A nanobody against a DUF5615 domain-containing protein

The target was a DUF5615 domain-containing protein from a Poribacteria bacterium: MKILIDMNLSIEWVNIFEQHGWHAVHWQEIGDPRASDYTIMDWALANNYVVFTRDLNFGMFLATTRAQGPSVIQVRRPNTLPHNFEDWFVEILHQHEAALERGALLTVDGDRARMRLLPFPAGGL

The starting nanobody was this: QVQLVESGGGLVQAGGSLRLSCAASGYTSSILLMGWFRQAPGKEREGVAAMTLGGGSTLYADSVKGRFTISRDKGKNTVYLQMDSLKPEDTATYYCAALRRTGEYDYKLHWGQGTQVTVSS

Modelled complex:
């Protein structure tokens, strides 16, 4: 699994993900630091990366467009330091690596996490 | 629901040892990982050690590697933190936490009430 770290998260996450056996790269090493969420998502999809971000717009885009990818890991934690053991969501990544490679949204908010498979269902009743 | 009950905290001199325990009750069959966090006054809560209950894999904060050991009872949802070579900077409230699978794609992190560890010089 390859992970692209958004500008709103520390480059120190590269080392943490690599310690868990995942290739990771921070967007600052790839493209324009001011790139739109759309540009970052397009690059991630084209290069088969899972996006790791604090920005809710990535999940909103997936929901509104019913896209099949890229997969997104959204975290809503005030903590920017990767050495805090509060990264309990990493165990969830291990449980669902295959789904994240195919297309999924993982949302981590407070003490809860939820994964949804992509594409999101049609907006029927 | 899951309930976590910590025990084993107390006052100890530097260089001493303590053993913390955390017993999980309730919907324990869905617990994937248990671990320990700590928070000192004026500091952010930080992870200390964690263990997967399926495979027994362990993780340690760099500040405690070689001094602290996480372990569990076989067939039980009780984890222990053996704390050796304690230092004054280990003084904190220690919280047990459990990651529980609440659905096929849903997870919740549960917290205990905390137990105080005080290391005097």
């Amino acid at each position: 699994m390859k992970i692209l770290i958004d500008m709103n998260l520390s480059i120190e996450w590269v080392n943490i993900f690599e310690q868990h056996g995942w290739h990771a790269v921070h967007w600052q090493e790839i493209g324009d630091p001011r790139a739109s969420d759309y540009t970052i998502m397009d690059w991630a999809l084209a290069n088969n990366y899972v996006v790791f971000t604090r920005d809710l717009n990535f999940g909103m885009f997936l929901a509104t467009t019913r896209a099949q990818g890229p997969s997104v890991i959204q975290v809503r934690r005030p903590n920017t330091l990767p050495h805090n053991f509060e990264d309990w969501f990493v165990e969830i990544l291990h449980q669902h690596e295959a789904a994240l490679e195919r297309g999924a949204l993982l949302t981590v908010d407070g003490d809860r996490a939820r994964m949804r498979l992509l594409p999101f269902p049609a907006g029927g009743l | 629901q899951v309930q976590l009950v910590e025990s084993g905290g107390g006052l100890v001199q530097a260089g001493g040892s303590l053993r913390l325990s955390c017993a999980a009750s309730g919907y324990t069959s869905s617990i994937l990982l248990m671990g320990w966090f700590r928070q000192a006054p004026g500091k952010e809560r930080e992870g200390v050690a964690a263990m997967t209950l399926g495979g027994g894999s362990t993780l340690y904060a760099d500040s405690v590697k070689g001094r602290f050991t996480i372990s569990r009872d076989k067939g039980k949802n009780t984890v222990y933190l053996q704390m050796d070579s304690l230092k004054p900077e280990d003084t904190a409230t220690y919280y047990c936490a459990a990651l529980r699978r609440t659905g096929e794609y849903d997870y919740k992190l549960h917290w205990g009430q905390g137990t105080q560890v005080t290391v005097s010089s």

The site combined a helical surface of the target, running from Phe85 through Trp88, Glu91 and Ile92 to His96, with an extended stretch from Asp111 to Leu117. The nanobody's CDR3 loop lay along that stretch, backbone to backbone, with CDR1 and the framework also touching the target. I have numbered each chain sequentially, without an antibody scheme.

Every structure and outcome here came from computational prediction, not measurement. Each mutant was compared with the parent sequence, meaning the best design up to that point.

1. We begin with valine in place of the nanobody's Leu33, which lay against target Glu91, and glutamate in place of Tyr107, which touched target Ile92 and hydrogen-bonded to His96. Predicted affinity fell sharply, and no reliable complex emerged. Putting a charge beside greasy Ile92 was a plausible cost, though the valine may have contributed.

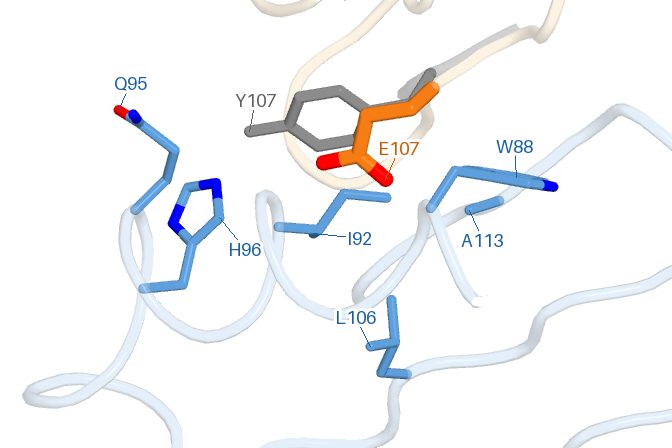
Glutamate in place of Tyr107, overlaid on the parent's pose near target Ile92 and His96, with the old side chain gray, the new one orange and target residues blue. Only one of the repeated predictions is pictured each time, with dashes for its possible hydrogen bonds; only those that persist from model to model count as bonds in the text.

2. Next came glycine in place of Leu59, valine in place of Leu99 and phenylalanine in place of Tyr105. Leu59 had grazed target His20, Leu99 had covered Trp88, Glu91 and Ile92, and Tyr105 had met His96, Met115 and Leu117. Swapping these in left a far weaker predicted binder, with no dependable pose. Shortening both leucines may have removed useful nonpolar surface.

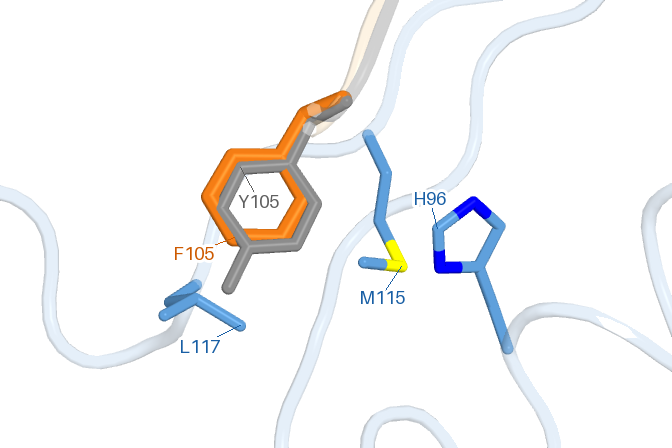
Phenylalanine in place of Tyr105, with target His96, Met115 and Leu117.

3. This mutant carried tyrosine in place of Leu59, at the edge of target His20, and valine in place of Ala97, which had no consistent contact. It outperformed the parent in predicted binding and became the new parent sequence. Tyr59 settled against target His20 and Asp87, while Val97 still made no regular contact. The nanobody's Gly47 also gained a backbone hydrogen bond to target His83. The ring's longer reach may have helped, but the mutations were not tested apart.

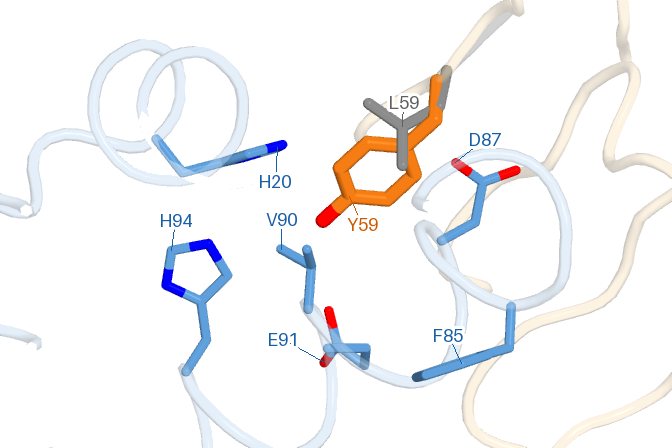
Tyrosine in place of Leu59, with target His20, Phe85 and Asp87.

4. Then came leucine in place of Tyr105, beside target Met115 and Leu117, and serine in place of Leu109, which rested on target Trp88 and Asp111. Modelled affinity worsened greatly, and the pose became uncertain. A small, polar serine would probably cover tryptophan poorly, and the ring at 105 was gone too.

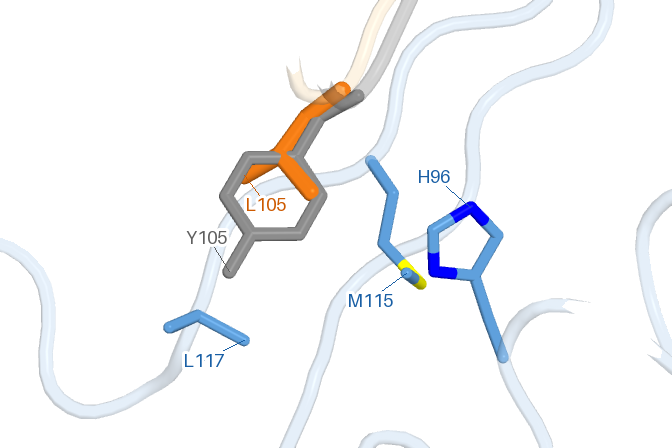
Leucine in place of Tyr105, with target His96, Met115 and Leu117.

5. The next mutations were tryptophan in place of Tyr59, leucine in place of Tyr105 and proline in place of Leu109. The old residues had touched target His20 and Asp87, Met115 and Leu117, and Trp88 and Asp111, respectively. The result was a much weaker predicted binder that could not be placed reliably. Proline lacks an amide hydrogen, so it may have disrupted the backbone pairing with target Asp111.

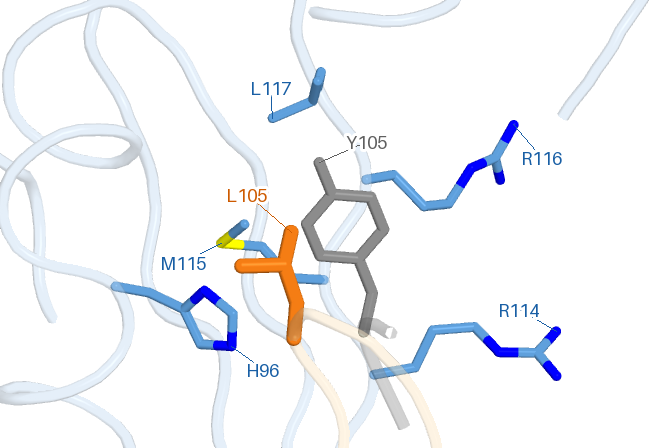
Leucine in place of Tyr105, overlaid on the parent's pose near target His96, Met115 and Leu117.

6. Now consider methionine in place of Leu33, which touched target Trp88 and Glu91, and leucine in place of Tyr107, which touched Ile92, His96 and Ala113. This mutant beat the parent in predicted binding, and both mutations were carried forward. Met33 extended its contacts to target Asp87. Leu107 gave up the hydrogen bond to His96, but added Gln95 and kept the backbone bond to Ala113. Nonpolar fit apparently mattered more than the tyrosine's hydroxyl, although either mutation could have supplied the gain.

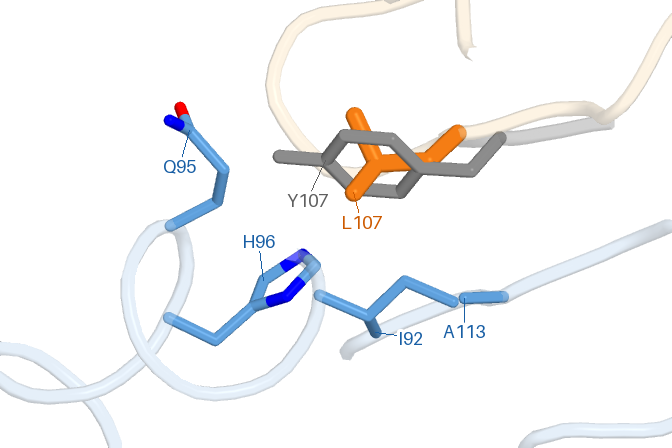
Leucine in place of Tyr107, with target Ile92, Gln95, His96 and Ala113.

7. Asparagine in place of Arg101, which hydrogen-bonded to target Gln95, came with valine in place of Leu107, which lay against Ile92, Gln95 and His96. Computed affinity declined. Asn101 only brushed Gln95, and Val107 lost it while keeping Ile92 and His96. Both side chains were probably too short to reach it well.

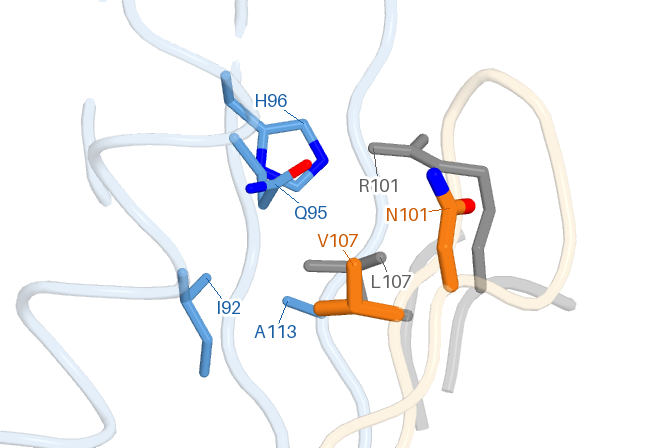
Valine in place of Leu107 and asparagine in place of Arg101, with target Ile92, Gln95 and His96.

8. The next mutant had phenylalanine in place of Leu32, glycine in place of Leu99 and leucine in place of Lys108. Their respective target partners had been Gln95, the patch around Trp88, and Arg112. These swaps left predicted binding far weaker, with no trustworthy pose. Glycine would have stripped cover from Trp88 and loosened the loop, which is one possible explanation.

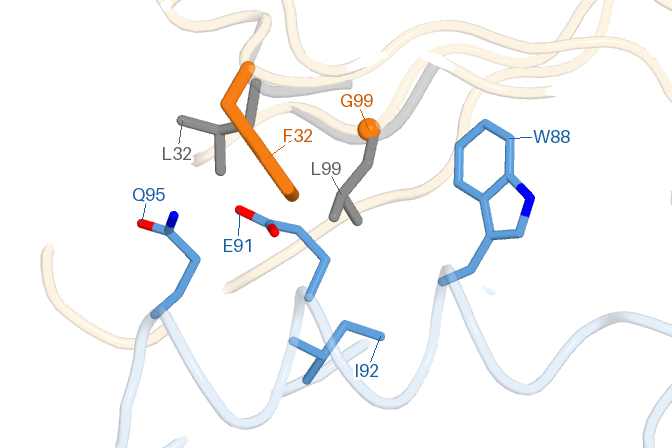
Glycine in place of Leu99 and phenylalanine in place of Leu32, overlaid on the parent's pose near target Trp88, Glu91, Ile92 and Gln95.

9. Here we had lysine in place of Arg101, the partner of target Gln95, and alanine in place of Leu109, which touched Phe85, Trp88 and Asp111. The mutant fell far behind the parent in predicted binding and had no convincing pose. Lysine preserved the charge, so I suspect the gap alanine would leave beside the target's aromatic rings.

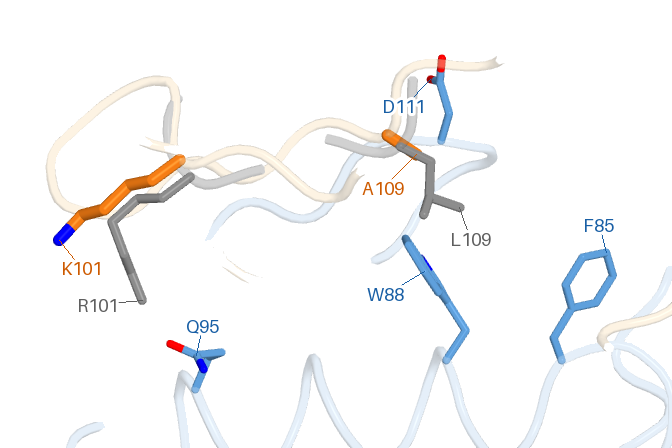
Alanine in place of Leu109 and lysine in place of Arg101, with target Phe85, Trp88, Gln95 and Asp111.

10. Next were phenylalanine in place of Tyr105, glutamate in place of Asp106 and phenylalanine in place of Leu109. Tyr105 had rested on target Met115 and Leu117, Asp106 had paired with Arg112, and Leu109 had met Phe85, Trp88 and Asp111. Predicted affinity improved, making this the parent sequence. Phe105 kept its predecessor's contacts, the longer Glu106 formed salt bridges with both Arg112 and Arg114, and Phe109 added Ile92, while the nanobody's Leu99 lost Glu91 and Ile92. Better charge pairing and fuller packing were both plausible reasons. Phe105 was evidently tolerable here, casting suspicion on its companions in mutant 2.

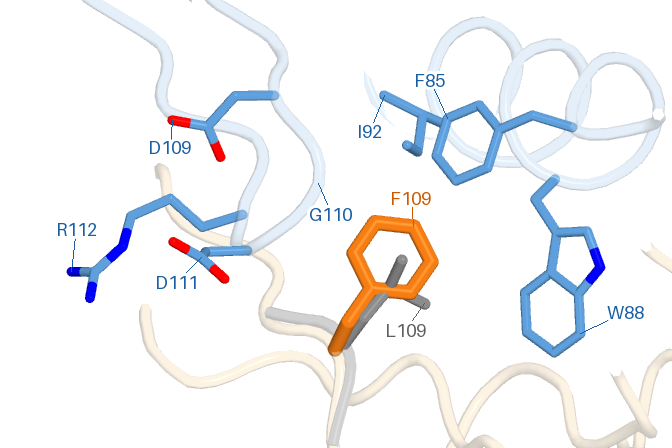
Phenylalanine in place of Leu109, with target Phe85, Trp88, Ile92 and Asp111.

11. Asparagine in place of Thr52, which skimmed target Glu91, was paired with proline in place of Phe105, which lay on Met115 and Leu117. The exchange left a weaker predicted binder. Asn52 gained a hydrogen bond to Glu91, but Pro105 lost Leu117 and the backbone bond to Met115, and the nanobody's Met33 lost Asp87. The new bond apparently could not offset those losses.

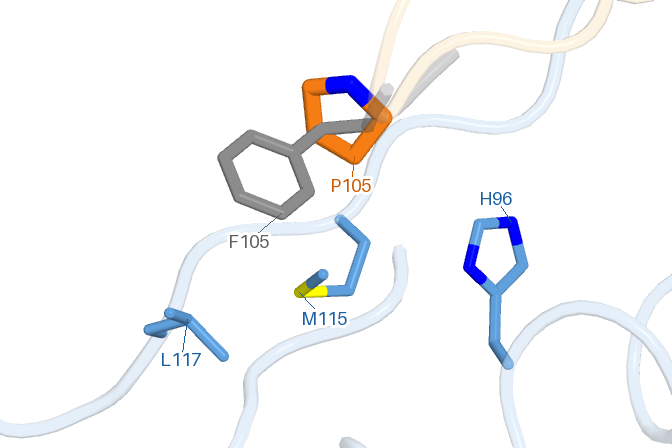
Proline in place of Phe105, with target His96, Met115 and Leu117.

12. This mutant carried serine in place of Met33, tyrosine in place of Lys108 and leucine in place of Phe109. Met33 and Phe109 had both touched target Trp88, and Lys108 had sat near the like-charged Arg112. It badly underperformed the parent in predicted binding, and no pose was reliable. Leu109 had served in earlier parents, so Ser33 or Tyr108 seemed the likelier cause.

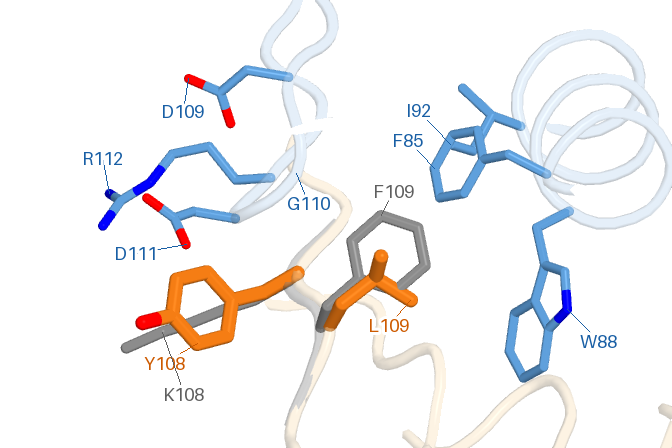
Leucine in place of Phe109 and tyrosine in place of Lys108, overlaid on the parent's pose near target Phe85, Trp88 and Arg112.

13. Then came asparagine in place of Met33, glycine in place of Glu106 and aspartate in place of Leu107. The old residues had met target Trp88, the arginines at 112 and 114, and Ile92, respectively. Expected affinity dropped steeply, leaving no credible complex. Losing the salt bridges while putting polar groups against nonpolar ones could account for that.

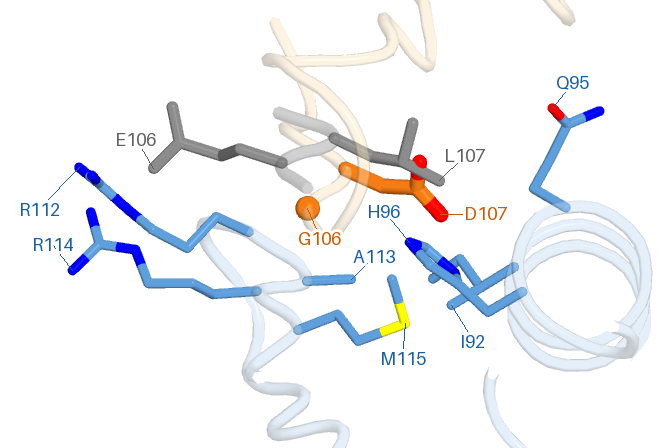
Aspartate in place of Leu107 and glycine in place of Glu106, overlaid on the parent's pose near target Ile92, His96, Arg112 and Arg114.

14. We turn to glutamate in place of Leu99, on target Trp88, and isoleucine in place of Phe105, on Met115 and Leu117. Swapping these in made predicted binding much weaker and the pose uncertain. A carboxylate would probably suit Trp88 poorly, especially near the target's Glu91, and isoleucine may not have matched the ring's reach.

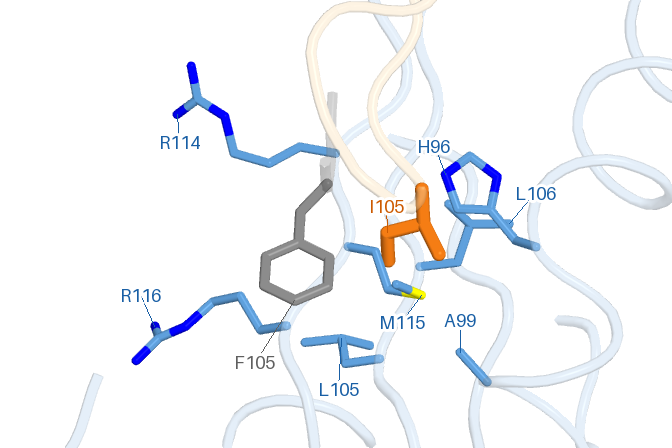
Isoleucine in place of Phe105, overlaid on the parent's pose near target His96, Arg114 and Met115.

15. Another mutant combined phenylalanine in place of Leu99, asparagine in place of Phe105 and valine in place of Phe109. Leu99 and Phe109 had shared target Trp88, while Phe105 had covered Met115 and Leu117. It trailed the parent by a wide margin in predicted binding, without a dependable pose. A ring added at 99 apparently could not replace those removed, and may itself have crowded the site.

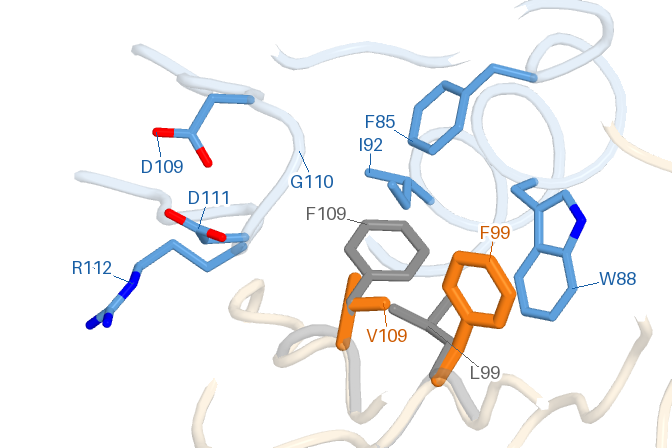
Valine in place of Phe109 and phenylalanine in place of Leu99, overlaid on the parent's pose near target Phe85, Trp88 and Ile92.

16. Next came phenylalanine in place of Ala50, which touched target Trp88, and tyrosine in place of Leu107, beside Ile92, Gln95 and His96. Computed affinity worsened greatly. Phe50 added Asp87 and Tyr107 restored the hydrogen bond to His96, but the nanobody's Met33 and Tyr59 lost Asp87, and its residues 32 and 107 lost Gln95. Since earlier parents had tolerated Tyr107, the bulk at 50 may have displaced its neighbours.

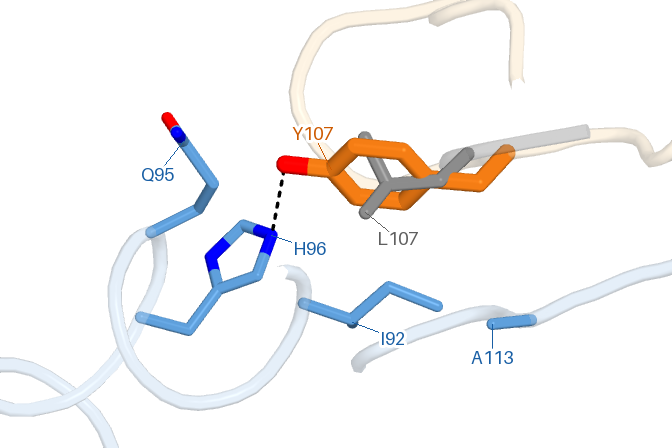
Tyrosine in place of Leu107, with target Ile92, Gln95, His96 and Ala113.

17. This mutant had leucine in place of Phe105, on target Met115 and Leu117, and phenylalanine in place of Leu107, on Ile92, Gln95 and His96. It fell well short of the parent in predicted binding. Leu105 lost Leu117, whereas Phe107 kept the old contacts and added Ala113, and the backbone bonds at both positions survived. Losing the ring at 105 may have mattered, but the contacts did not explain so large a drop.

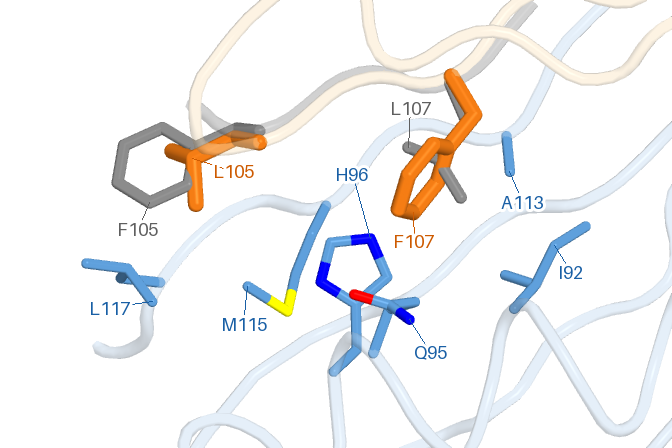
Phenylalanine in place of Leu107 and leucine in place of Phe105, with target Ile92, His96, Met115 and Leu117.

The best design overall was mutant 10, which carried Met33, Tyr59, Val97, Phe105, Glu106, Leu107 and Phe109. Its interface was modelled with confidence, and its predicted binding far exceeded that of the start.

Its sequence was this: QVQLVESGGGLVQAGGSLRLSCAASGYTSSILMMGWFRQAPGKEREGVAAMTLGGGSTYYADSVKGRFTISRDKGKNTVYLQMDSLKPEDTATYYCVALRRTGEFELKFHWGQGTQVTVSS

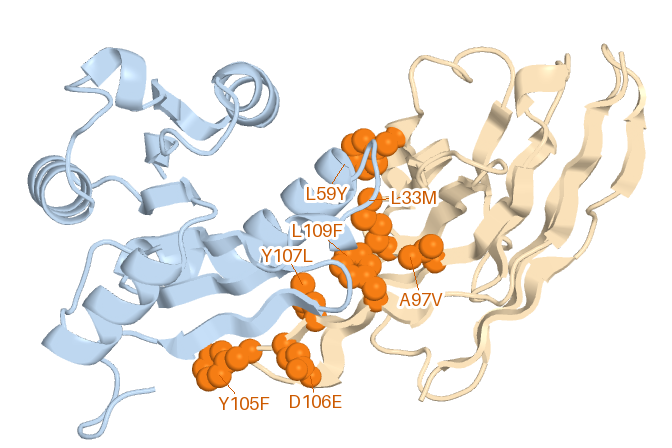
The whole final complex, with the target pale blue, the nanobody pale orange and side chains that differ from the start as orange spheres.

So what did this target want? Mutations always came in groups, so these preferences were inferred. The predictions favored a CDR3 whose backbone at 105, 107 and 109 paired with target Met115, Ala113 and Asp111. For side chains, they favored an aromatic ring at 105 over Met115 and Leu117, leucine at 107 against Ile92 and His96, and a large hydrophobic residue, preferably phenylalanine, at 109 beside Phe85 and Trp88. Glutamate at 106 suited the target's Arg112 and Arg114.

Around that core, they favored nonpolar cover for target Trp88 from the nanobody's Met33, Val97 and Leu99, with Tyr59 reaching target Asp87 and Arg101 reaching Gln95. They went against mutants carrying proline in the paired backbone, acids at 99 or 107, small or polar residues at 33 or 109, a nonaromatic residue at 105, or a bulky ring at 50.